The target is a sulfotransferase family protein from Gemmobacter.

Target sequence: MPVYTIAGRRILFVHVPKTGGMAISAALQQAGDMRFDAPVRHDGHRFQPRHAAADTITSFYDTDWFDFIFLVVRDPVARAVSEYRYQRRKSGLHLARLIGFDTWLARALSRSAKDPSHRDNHFRPQTDFLLPQAQVFRYEDGLSAPLEALSALTGLDLTARLALRNPSPEPPFTPSDRSLDRLATAYRRDFETFGYPRPCP

Starting binder, a nanobody (VHH) numbered sequentially along its chain: QVQLQESGGGLVQAGGSLRLSCAASGITLSSTLMAWYRQTPGKQRERIAIISSGGETNYVDSVKGRFTISRDDAKNTMYLQMNSLIPEDTAVYYCNLKRLKDRRLNTFWGRGTQVTVSS

Co-folded model of the target and the binder:
């Protein structure tokens, strides 16, 4: 739950994993102060404030305290592929380097079903991050849109702070029909709530 | 109800200048982001200049150094000074305003004004 103070305005960026949040965070950190992005322990539980879900956020804040609350969501299939590619790029021995996407996904979703906080909420449905007061932006509409909202609020041009990162062209990658079915089931509420077309078998 | 009205378009010879105006009504310009877009037939609308309420500006490379965006919040008006015009600048020019109200981003468009640059 990154909390920013920019030009005297209180901003909550609900940072859903794998939706372009690092580029947004980098732009906001250049413009103001940030809090609560490091792991903490409370009552014997590890707390991950960067990727805190809505229930965790409301346990710490009255959300009316913020001048603006927003999140970025992404097509759930593309988000899962992005997580797989991210884990393959990490140093050390990772399961994603040893197995294909379809096998990796089946294991990841099984682990997430037992523990929704698995891998710092990286597999958690995006609907779990949704606050009623939050404006929803879609990754597919471009990361300029949330920065335009913040520019209107703060009087700065935060769009100029967005780092231009063209992702390297990655090889085409199509999940199997079984994986698409698994994603449609696990993230059904994401497809329905955010208006993404469900994958057809 | 917010309304944006562009004016100052028209026909101009290459190398000439025009000044576009965008008058806003039904809104106070504090906490707003304003921009100029342009569109040629068959192409997507392109943002060419942006100005924040704090006066920060940015331009696309194709107009940088030739176009100047400005705003006069007391007159509820934004301007685009277009110098050294070339035929490739021929387009419909749109005023755009983004305002955060009640924790929601609202976007408003003008109807557009035609700029035609003859060779």
């Amino acid at each position: 739950m990154p909390v920013y103070t920019i030009a005297g305005r209180r901003i909550l960026f609900v940072h859903v994993p794998k939706t372009g949040g690092m580029a947004i965070s980098a732009a906001l950190q250049q413009a103001g102060d940030m809090r609560f992005d490091a792991p903490v322990r409370h009552d014997g539980h590890r707390f991950q404030p960067r990727h805190a879900a809505a229930d965790t956020i409301t346990s710490f804040y009255d959300t009316d305290w913020f001048d603006f609350i927003f999140l970025v969501v992404r097509d759930p299939v593309a988000r899962a592929v992005s997580e797989y590619r991210y884990q393959r790029r990490k140093s050390g021995l990772h399961l994603a380097r040893l197995i294909g996407f379809d096998t990796w996904l089946a294991r990841a979703l099984s682990r997430s079903a037992k523990d929704p906080s698995h891998r710092d909420n990286h597999f958690r449905p995006q609907t779990d991050f949704l606050l009623p007061q939050a404006q929803v932006f879609r990754y597919e509409d471009g990361l300029s849109a949330p920065l335009e909202a913040l520019s209107a609020l703060t009087g700065l041009d935060l769009t100029a702070r967005l780092a231009l990162r063209n992702p390297s062209p990655e090889p085409p990658f199509t999940p199997s029909d079984r994986s698409l079915d698994r994603l449609a089931t696990a993230y059904r509420r994401d497809f329905e709530t955010f208006g993404y077309p469900r994958p057809c078998p | 109800q917010v309304q944006l009205q562009e004016s100052g378009g028209g026909l101009v010879q290459a190398g000439g200048s025009l000044r576009l105006s965008c008058a806003a009504s039904g809104i106070t310009l504090s906490s707003t982001l304003m921009a100029w877009y342009r569109q040629t037939p068959g192409k997507q609308r392109e943002r060419i200049a942006i100005i924040s309420s704090g006066g920060e500006t940015n331009y696309v490379d194709s107009v940088k150094g030739r176009f100047t965006i400005s705003r006069d919040d007391a007159k509820n008006t934004m301007y685009l000074q277009m110098n050294s015009l070339i035929p490739e600048d021929t387009a419909v020019y749109y005023c755009n305003l983004k305002r955060l109200k009640d924790r929601r981003l609202n976007t408003f468009w003008g109807r557009g004004t035609q700029v035609t640059v003859s060779s």

Nothing here rests on measured binding; all structures and effects are predictions.

The first mutant, S52P, alters a CDR2 serine that hydrogen-bonds to the backbone of target Gly155 and lies against Leu156 and Asp157. With this mutation, predicted affinity rises. Pro52 gives up the hydrogen bond but rests against the same loop residues, and binder Asn58 gains a hydrogen bond to Asp157. The compact ring may fit the target loop while stiffening CDR2. This mutant becomes the reference.

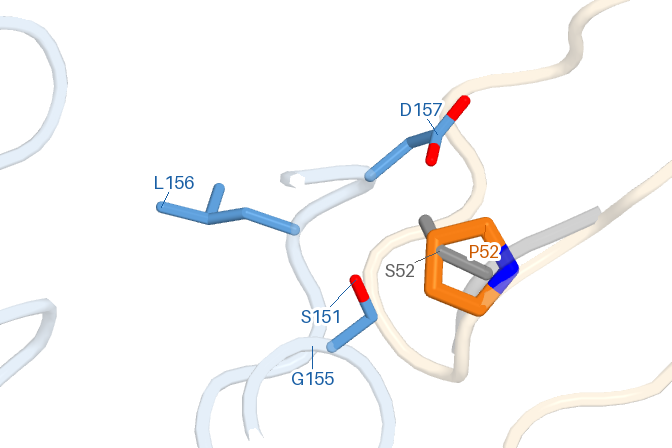
S52P beside target Gly155, Leu156 and Asp157, with the old side chain gray, the new one orange and target residues blue. These views use one predicted model apiece and draw its polar contacts as dashes; a bond that most other predictions lack is treated as absent in the text.

L33R replaces a CDR1 leucine that sits against Glu148, Ser151 and Ala152 of a target helix. Carrying it, the binder is predicted to bind far worse than the reference. No reliable binding mode emerges. Although Glu148 offers an opposite charge, arginine is probably too long and polar for this close contact.

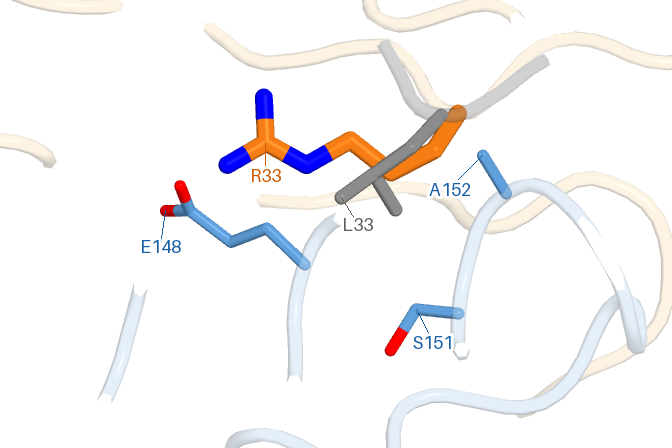
L33R, overlaid on the reference pose, with target Glu148, Ser151 and Ala152.

E56K reverses the charge of a CDR2 glutamate that hydrogen-bonds to the backbone of target Asp157. Once it is made, the modelled binder holds the target more loosely. Lys56 finds no stable contact, and the salt bridge from binder Arg103 to target Asp64 also disappears. Lysine presumably cannot replace glutamate as a hydrogen-bond acceptor.

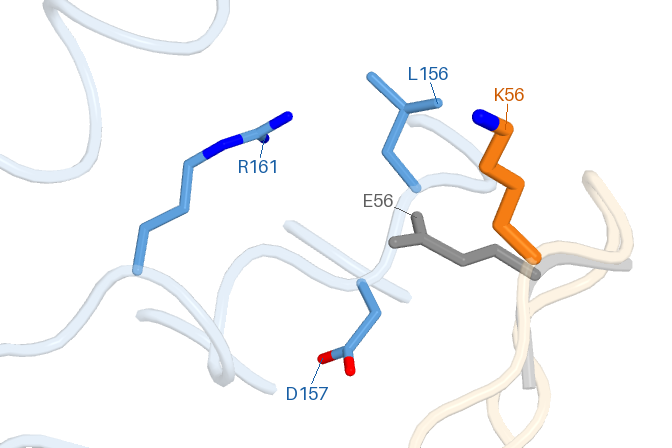
E56K with target Leu156, Asp157 and Arg161.

R103P removes a CDR3 arginine that forms a salt bridge with target Asp64 and hydrogen-bonds to the backbone of Asp64 and Phe66. This mutant is expected to bind much less avidly than the reference. Its position on the target becomes uncertain. Proline supplies neither the charge nor the hydrogen-bond donors, and may also distort CDR3.

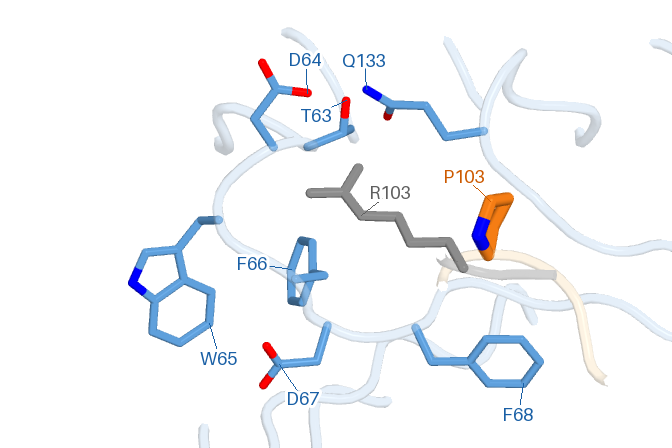
R103P, overlaid on the reference pose, with target Asp64, Phe66 and their neighbors.

N58F exchanges the CDR2 asparagine that hydrogen-bonds to target Asp157. With it installed, the design is predicted to be a far inferior binder. No convincing complex forms, perhaps because a bulky aromatic ring is poorly accommodated beside the aspartate.

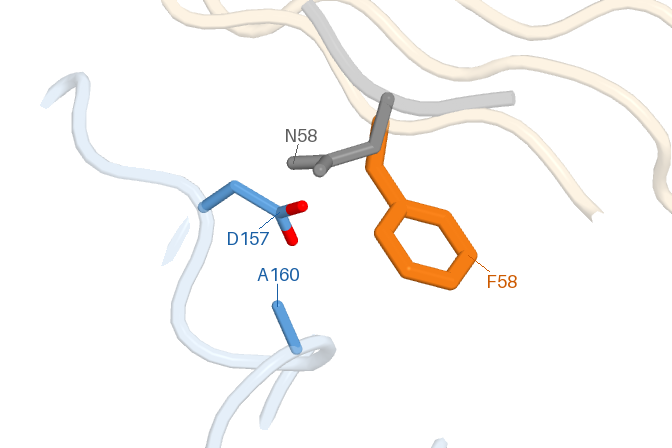
N58F with target Asp157 and Ala160.

K98L changes a CDR3 lysine that lies along target Glu148 and forms a salt bridge with it. When leucine is put here, computed affinity falls sharply. The binder has no well-defined placement, plausibly because the glutamate now faces a side chain with no means of pairing with it.

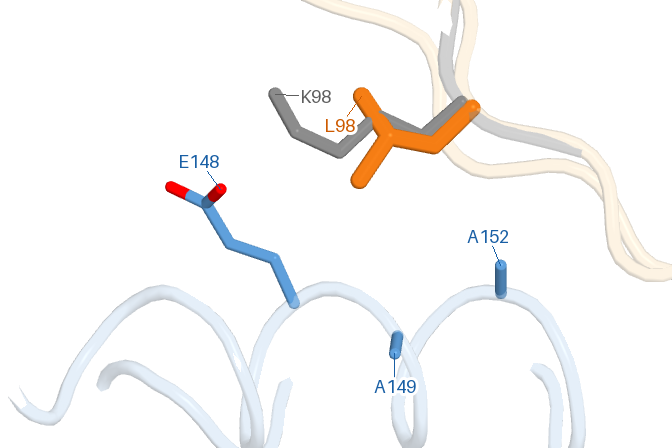
K98L with target Glu148, Ala149 and Ala152.

K98Y replaces the same partner of Glu148 with tyrosine. The binder carrying it is predicted to bind worse than the reference. Tyr98 still touches Glu148 and hydrogen-bonds to it. The loss is smaller than with leucine, suggesting that a neutral donor partly substitutes for the positive charge.

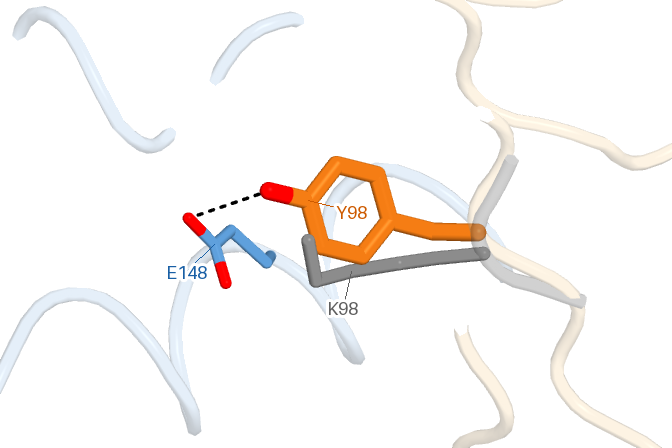
K98Y with target Glu148.

P52L puts leucine in place of the binder proline resting on target Gly155, Leu156 and Asp157. After this change, the binder is expected to hold the target far more loosely. It settles into no dependable orientation; the larger side chain probably crowds the target loop.

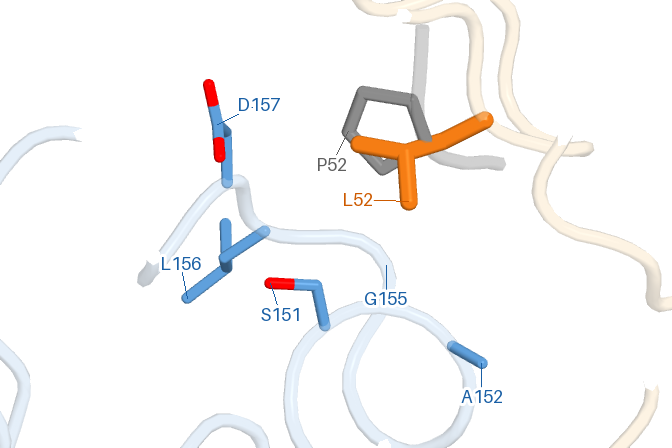
P52L with target Ser151, Ala152 and Gly155 through Asp157.

P52Y introduces tyrosine against that same Gly155 to Asp157 loop. The mutant should, by prediction, bind much less avidly than the reference. Again no credible complex emerges. Leucine and tyrosine differ in chemistry but both exceed proline in size, pointing to limited space.

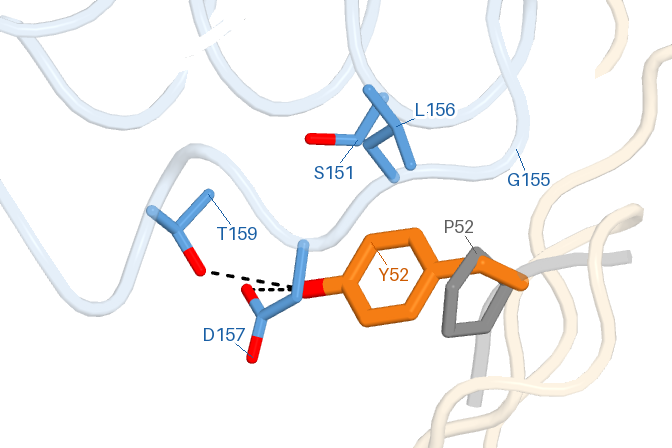
P52Y with target Ser151, Gly155 through Asp157, and Thr159.

M34L alters a CDR1 methionine that makes no lasting contact with the target. With it installed, the design is modelled as a superior binder. Leu34 also stays clear of the target, so contacts do not explain the gain; an effect on the nanobody's internal packing is possible. The reference now carries S52P/M34L.

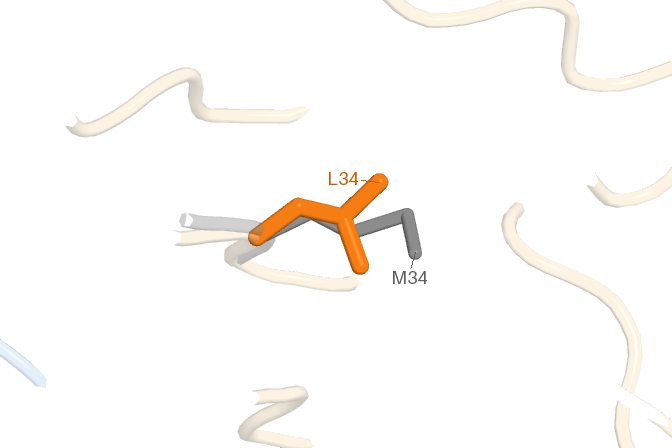
M34L, with no target residue near enough to be drawn.

L100K replaces a CDR3 leucine that nestles against target Phe68 and Leu153. When lysine is introduced, predicted affinity drops steeply. The binder can no longer be placed with confidence, likely because burying a charge against these hydrophobic residues is costly.

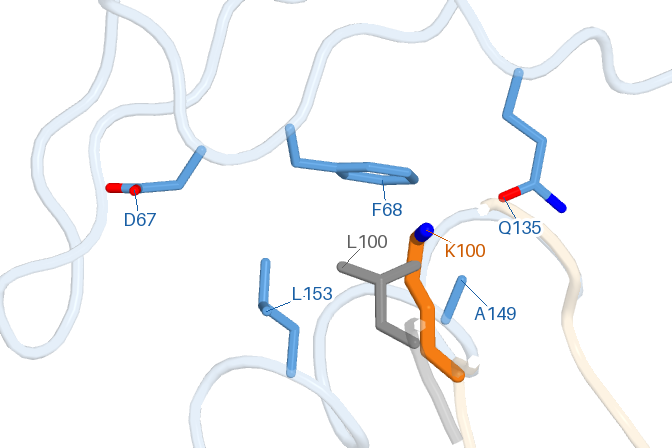
L100K with target Phe68, Ala149, Leu153 and nearby residues.

P52S returns the binder proline lying against target Gly155, Leu156 and Asp157 to serine. Carrying it, the binder is computed to bind worse than the reference. Ser52 recovers its hydrogen bond to the Gly155 backbone, and binder Glu56 regains contact with Leu156 and a hydrogen bond to the Asp157 backbone. Proline's shape or rigidity appears to outweigh these interactions.

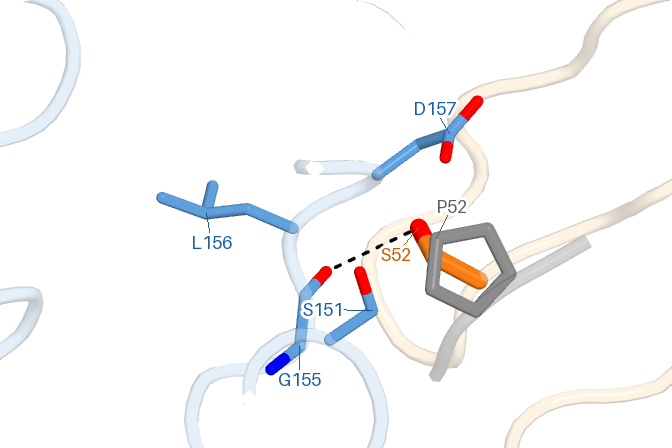
P52S with target Ser151, Gly155, Leu156 and Asp157.

R99G removes a CDR3 side chain that only grazes target Ala152. Once it is made, the binder is predicted to bind about as before. Gly99 is similarly peripheral, although binder Arg104 loses a hydrogen bond to the backbone of target Gln133. Neither that bond nor the Arg99 side chain seems essential, and the reference is unchanged.

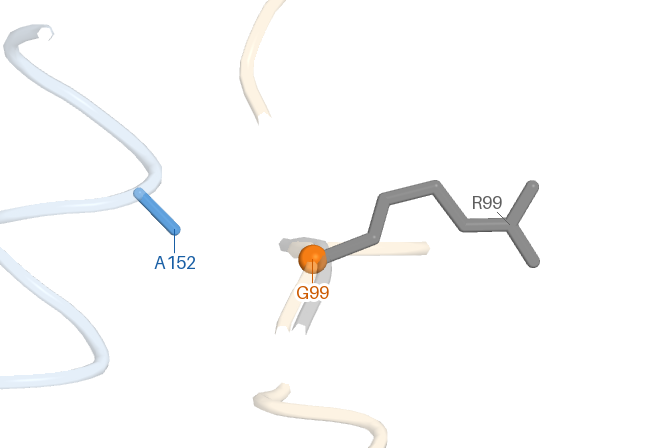
R99G with target Ala152.

L100I swaps the binder leucine contacting target Phe68 and Leu153 for its isomer. This mutant is expected to bind more avidly than the reference. Ile100 keeps those contacts and adds Ala149, while binder Leu105 reaches target Phe137. Binder Glu56 now lies against Asp157, bringing like charges together. The β-branched side chain probably fills the hydrophobic patch better, and the reference becomes S52P/M34L/L100I.

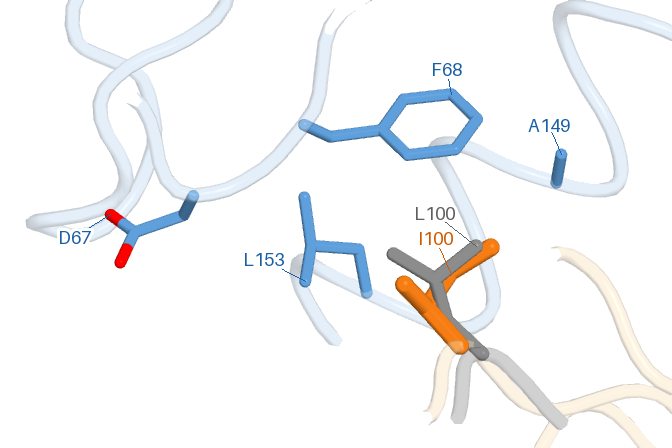
L100I with target Asp67, Phe68, Ala149 and Leu153.

N58G deletes the binder side chain that hydrogen-bonds to target Asp157. With it installed, the design is predicted to be a roughly equivalent binder. Gly58 makes only glancing contact with Asp157. The hydrogen bond thus appears dispensable, implicating bulk in the N58F result. The reference keeps Asn58.

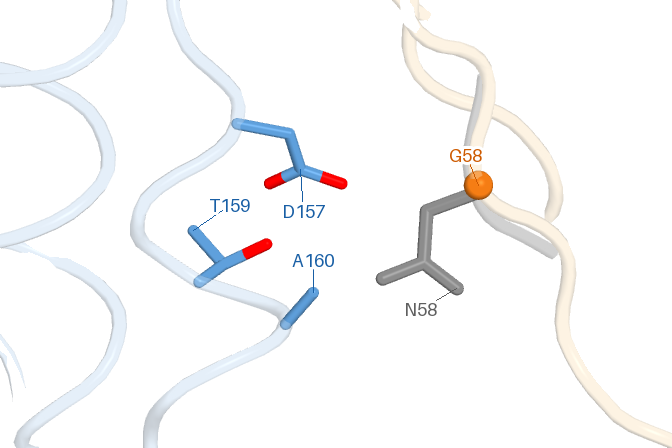
N58G with target Asp157, Thr159 and Ala160.

L29F enlarges a CDR1 residue with no persistent target contact. When phenylalanine is put here, computed affinity holds about steady. Phe29 likewise stays off the interface, which may explain the tolerance, and is not carried forward.

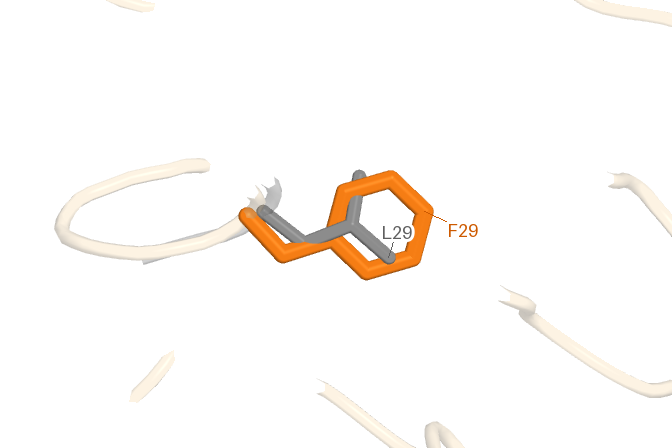
L29F, with no target residue near enough to be drawn.

I100R replaces the binder isoleucine seated against target Phe68, Ala149 and Leu153. Carrying it, the binder is predicted to bind far worse than the reference. No reliable complex is found. As with lysine, a long charged side chain appears incompatible with this nonpolar patch.

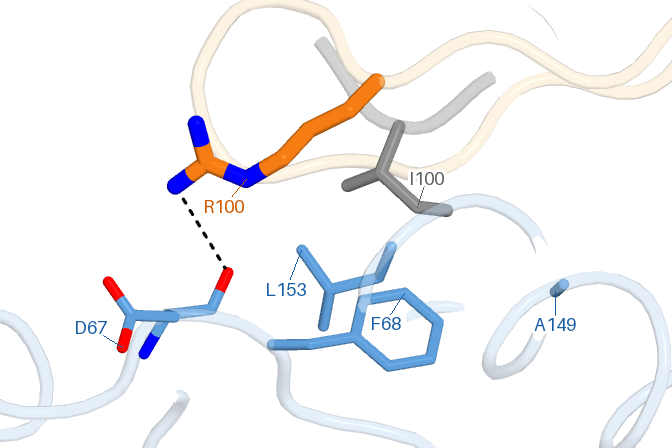
I100R with target Asp67, Phe68, Ala149 and Leu153.

L33R, now made on the S52P/M34L/L100I background, again replaces the leucine touching target Glu148, Ser151 and Ala152. Once it is introduced, the modelled binder holds the target far more loosely. Its orientation is again unresolved, suggesting that the mismatch is local and is not relieved by the intervening mutations.

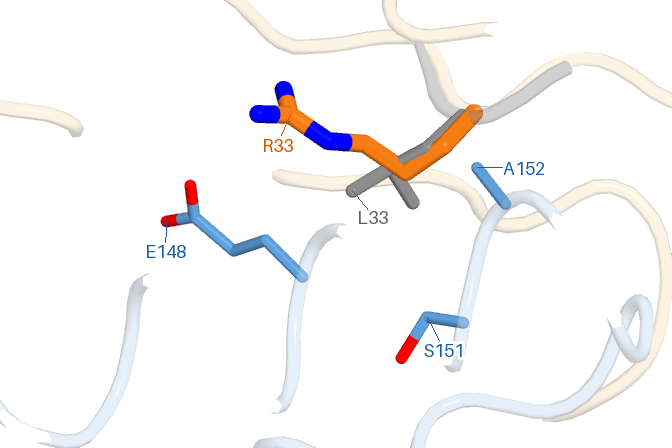
L33R, overlaid on the reference pose, with target Glu148, Ser151 and Ala152.

The best design overall is S52P/M34L/L100I, which has a confidently modelled interface and is predicted to bind far better than the starting nanobody.

Final sequence: QVQLQESGGGLVQAGGSLRLSCAASGITLSSTLLAWYRQTPGKQRERIAIIPSGGETNYVDSVKGRFTISRDDAKNTMYLQMNSLIPEDTAVYYCNLKRIKDRRLNTFWGRGTQVTVSS

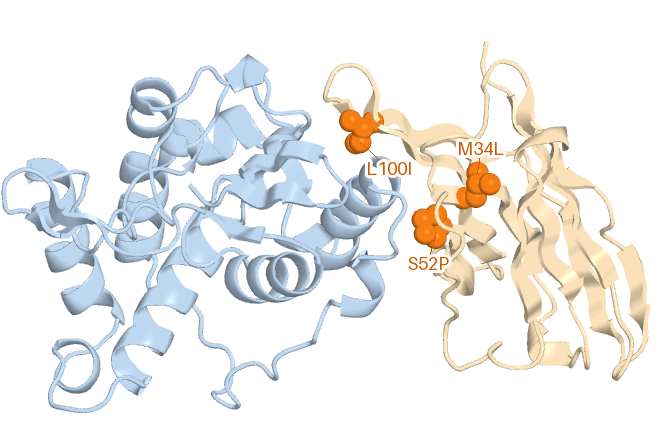
The final complex, with the target pale blue, the binder pale orange and side chains that differ from the start as orange spheres.

For this target, the predictions favor nonpolar contacts flanked by salt bridges. The patch formed by target Phe68, Ala149 and Leu153 suits an aliphatic residue at binder position 100, with isoleucine ahead of leucine, and the helix surface at Ser151 and Ala152 suits Leu33. Target Glu148 prefers a positive partner at position 98, and Asp64 pairs with Arg103, although only proline was tested in its place. The target loop from Gly155 to Asp157 favors a compact residue at position 52, proline above serine. Further contacts, never varied, include the salt bridge from binder Arg47 to Glu148 and hydrogen bonds from binder Gly54, Arg104 and Leu105 to the target.

Away from the interface, the predictions prefer leucine to methionine at binder position 34, while position 29 tolerates phenylalanine and the peripheral positions 58 and 99 tolerate glycine. They disfavor positive charge at 33, 56 and 100, bulky side chains at 52 and 58, proline at 103 and loss of the charge at 98.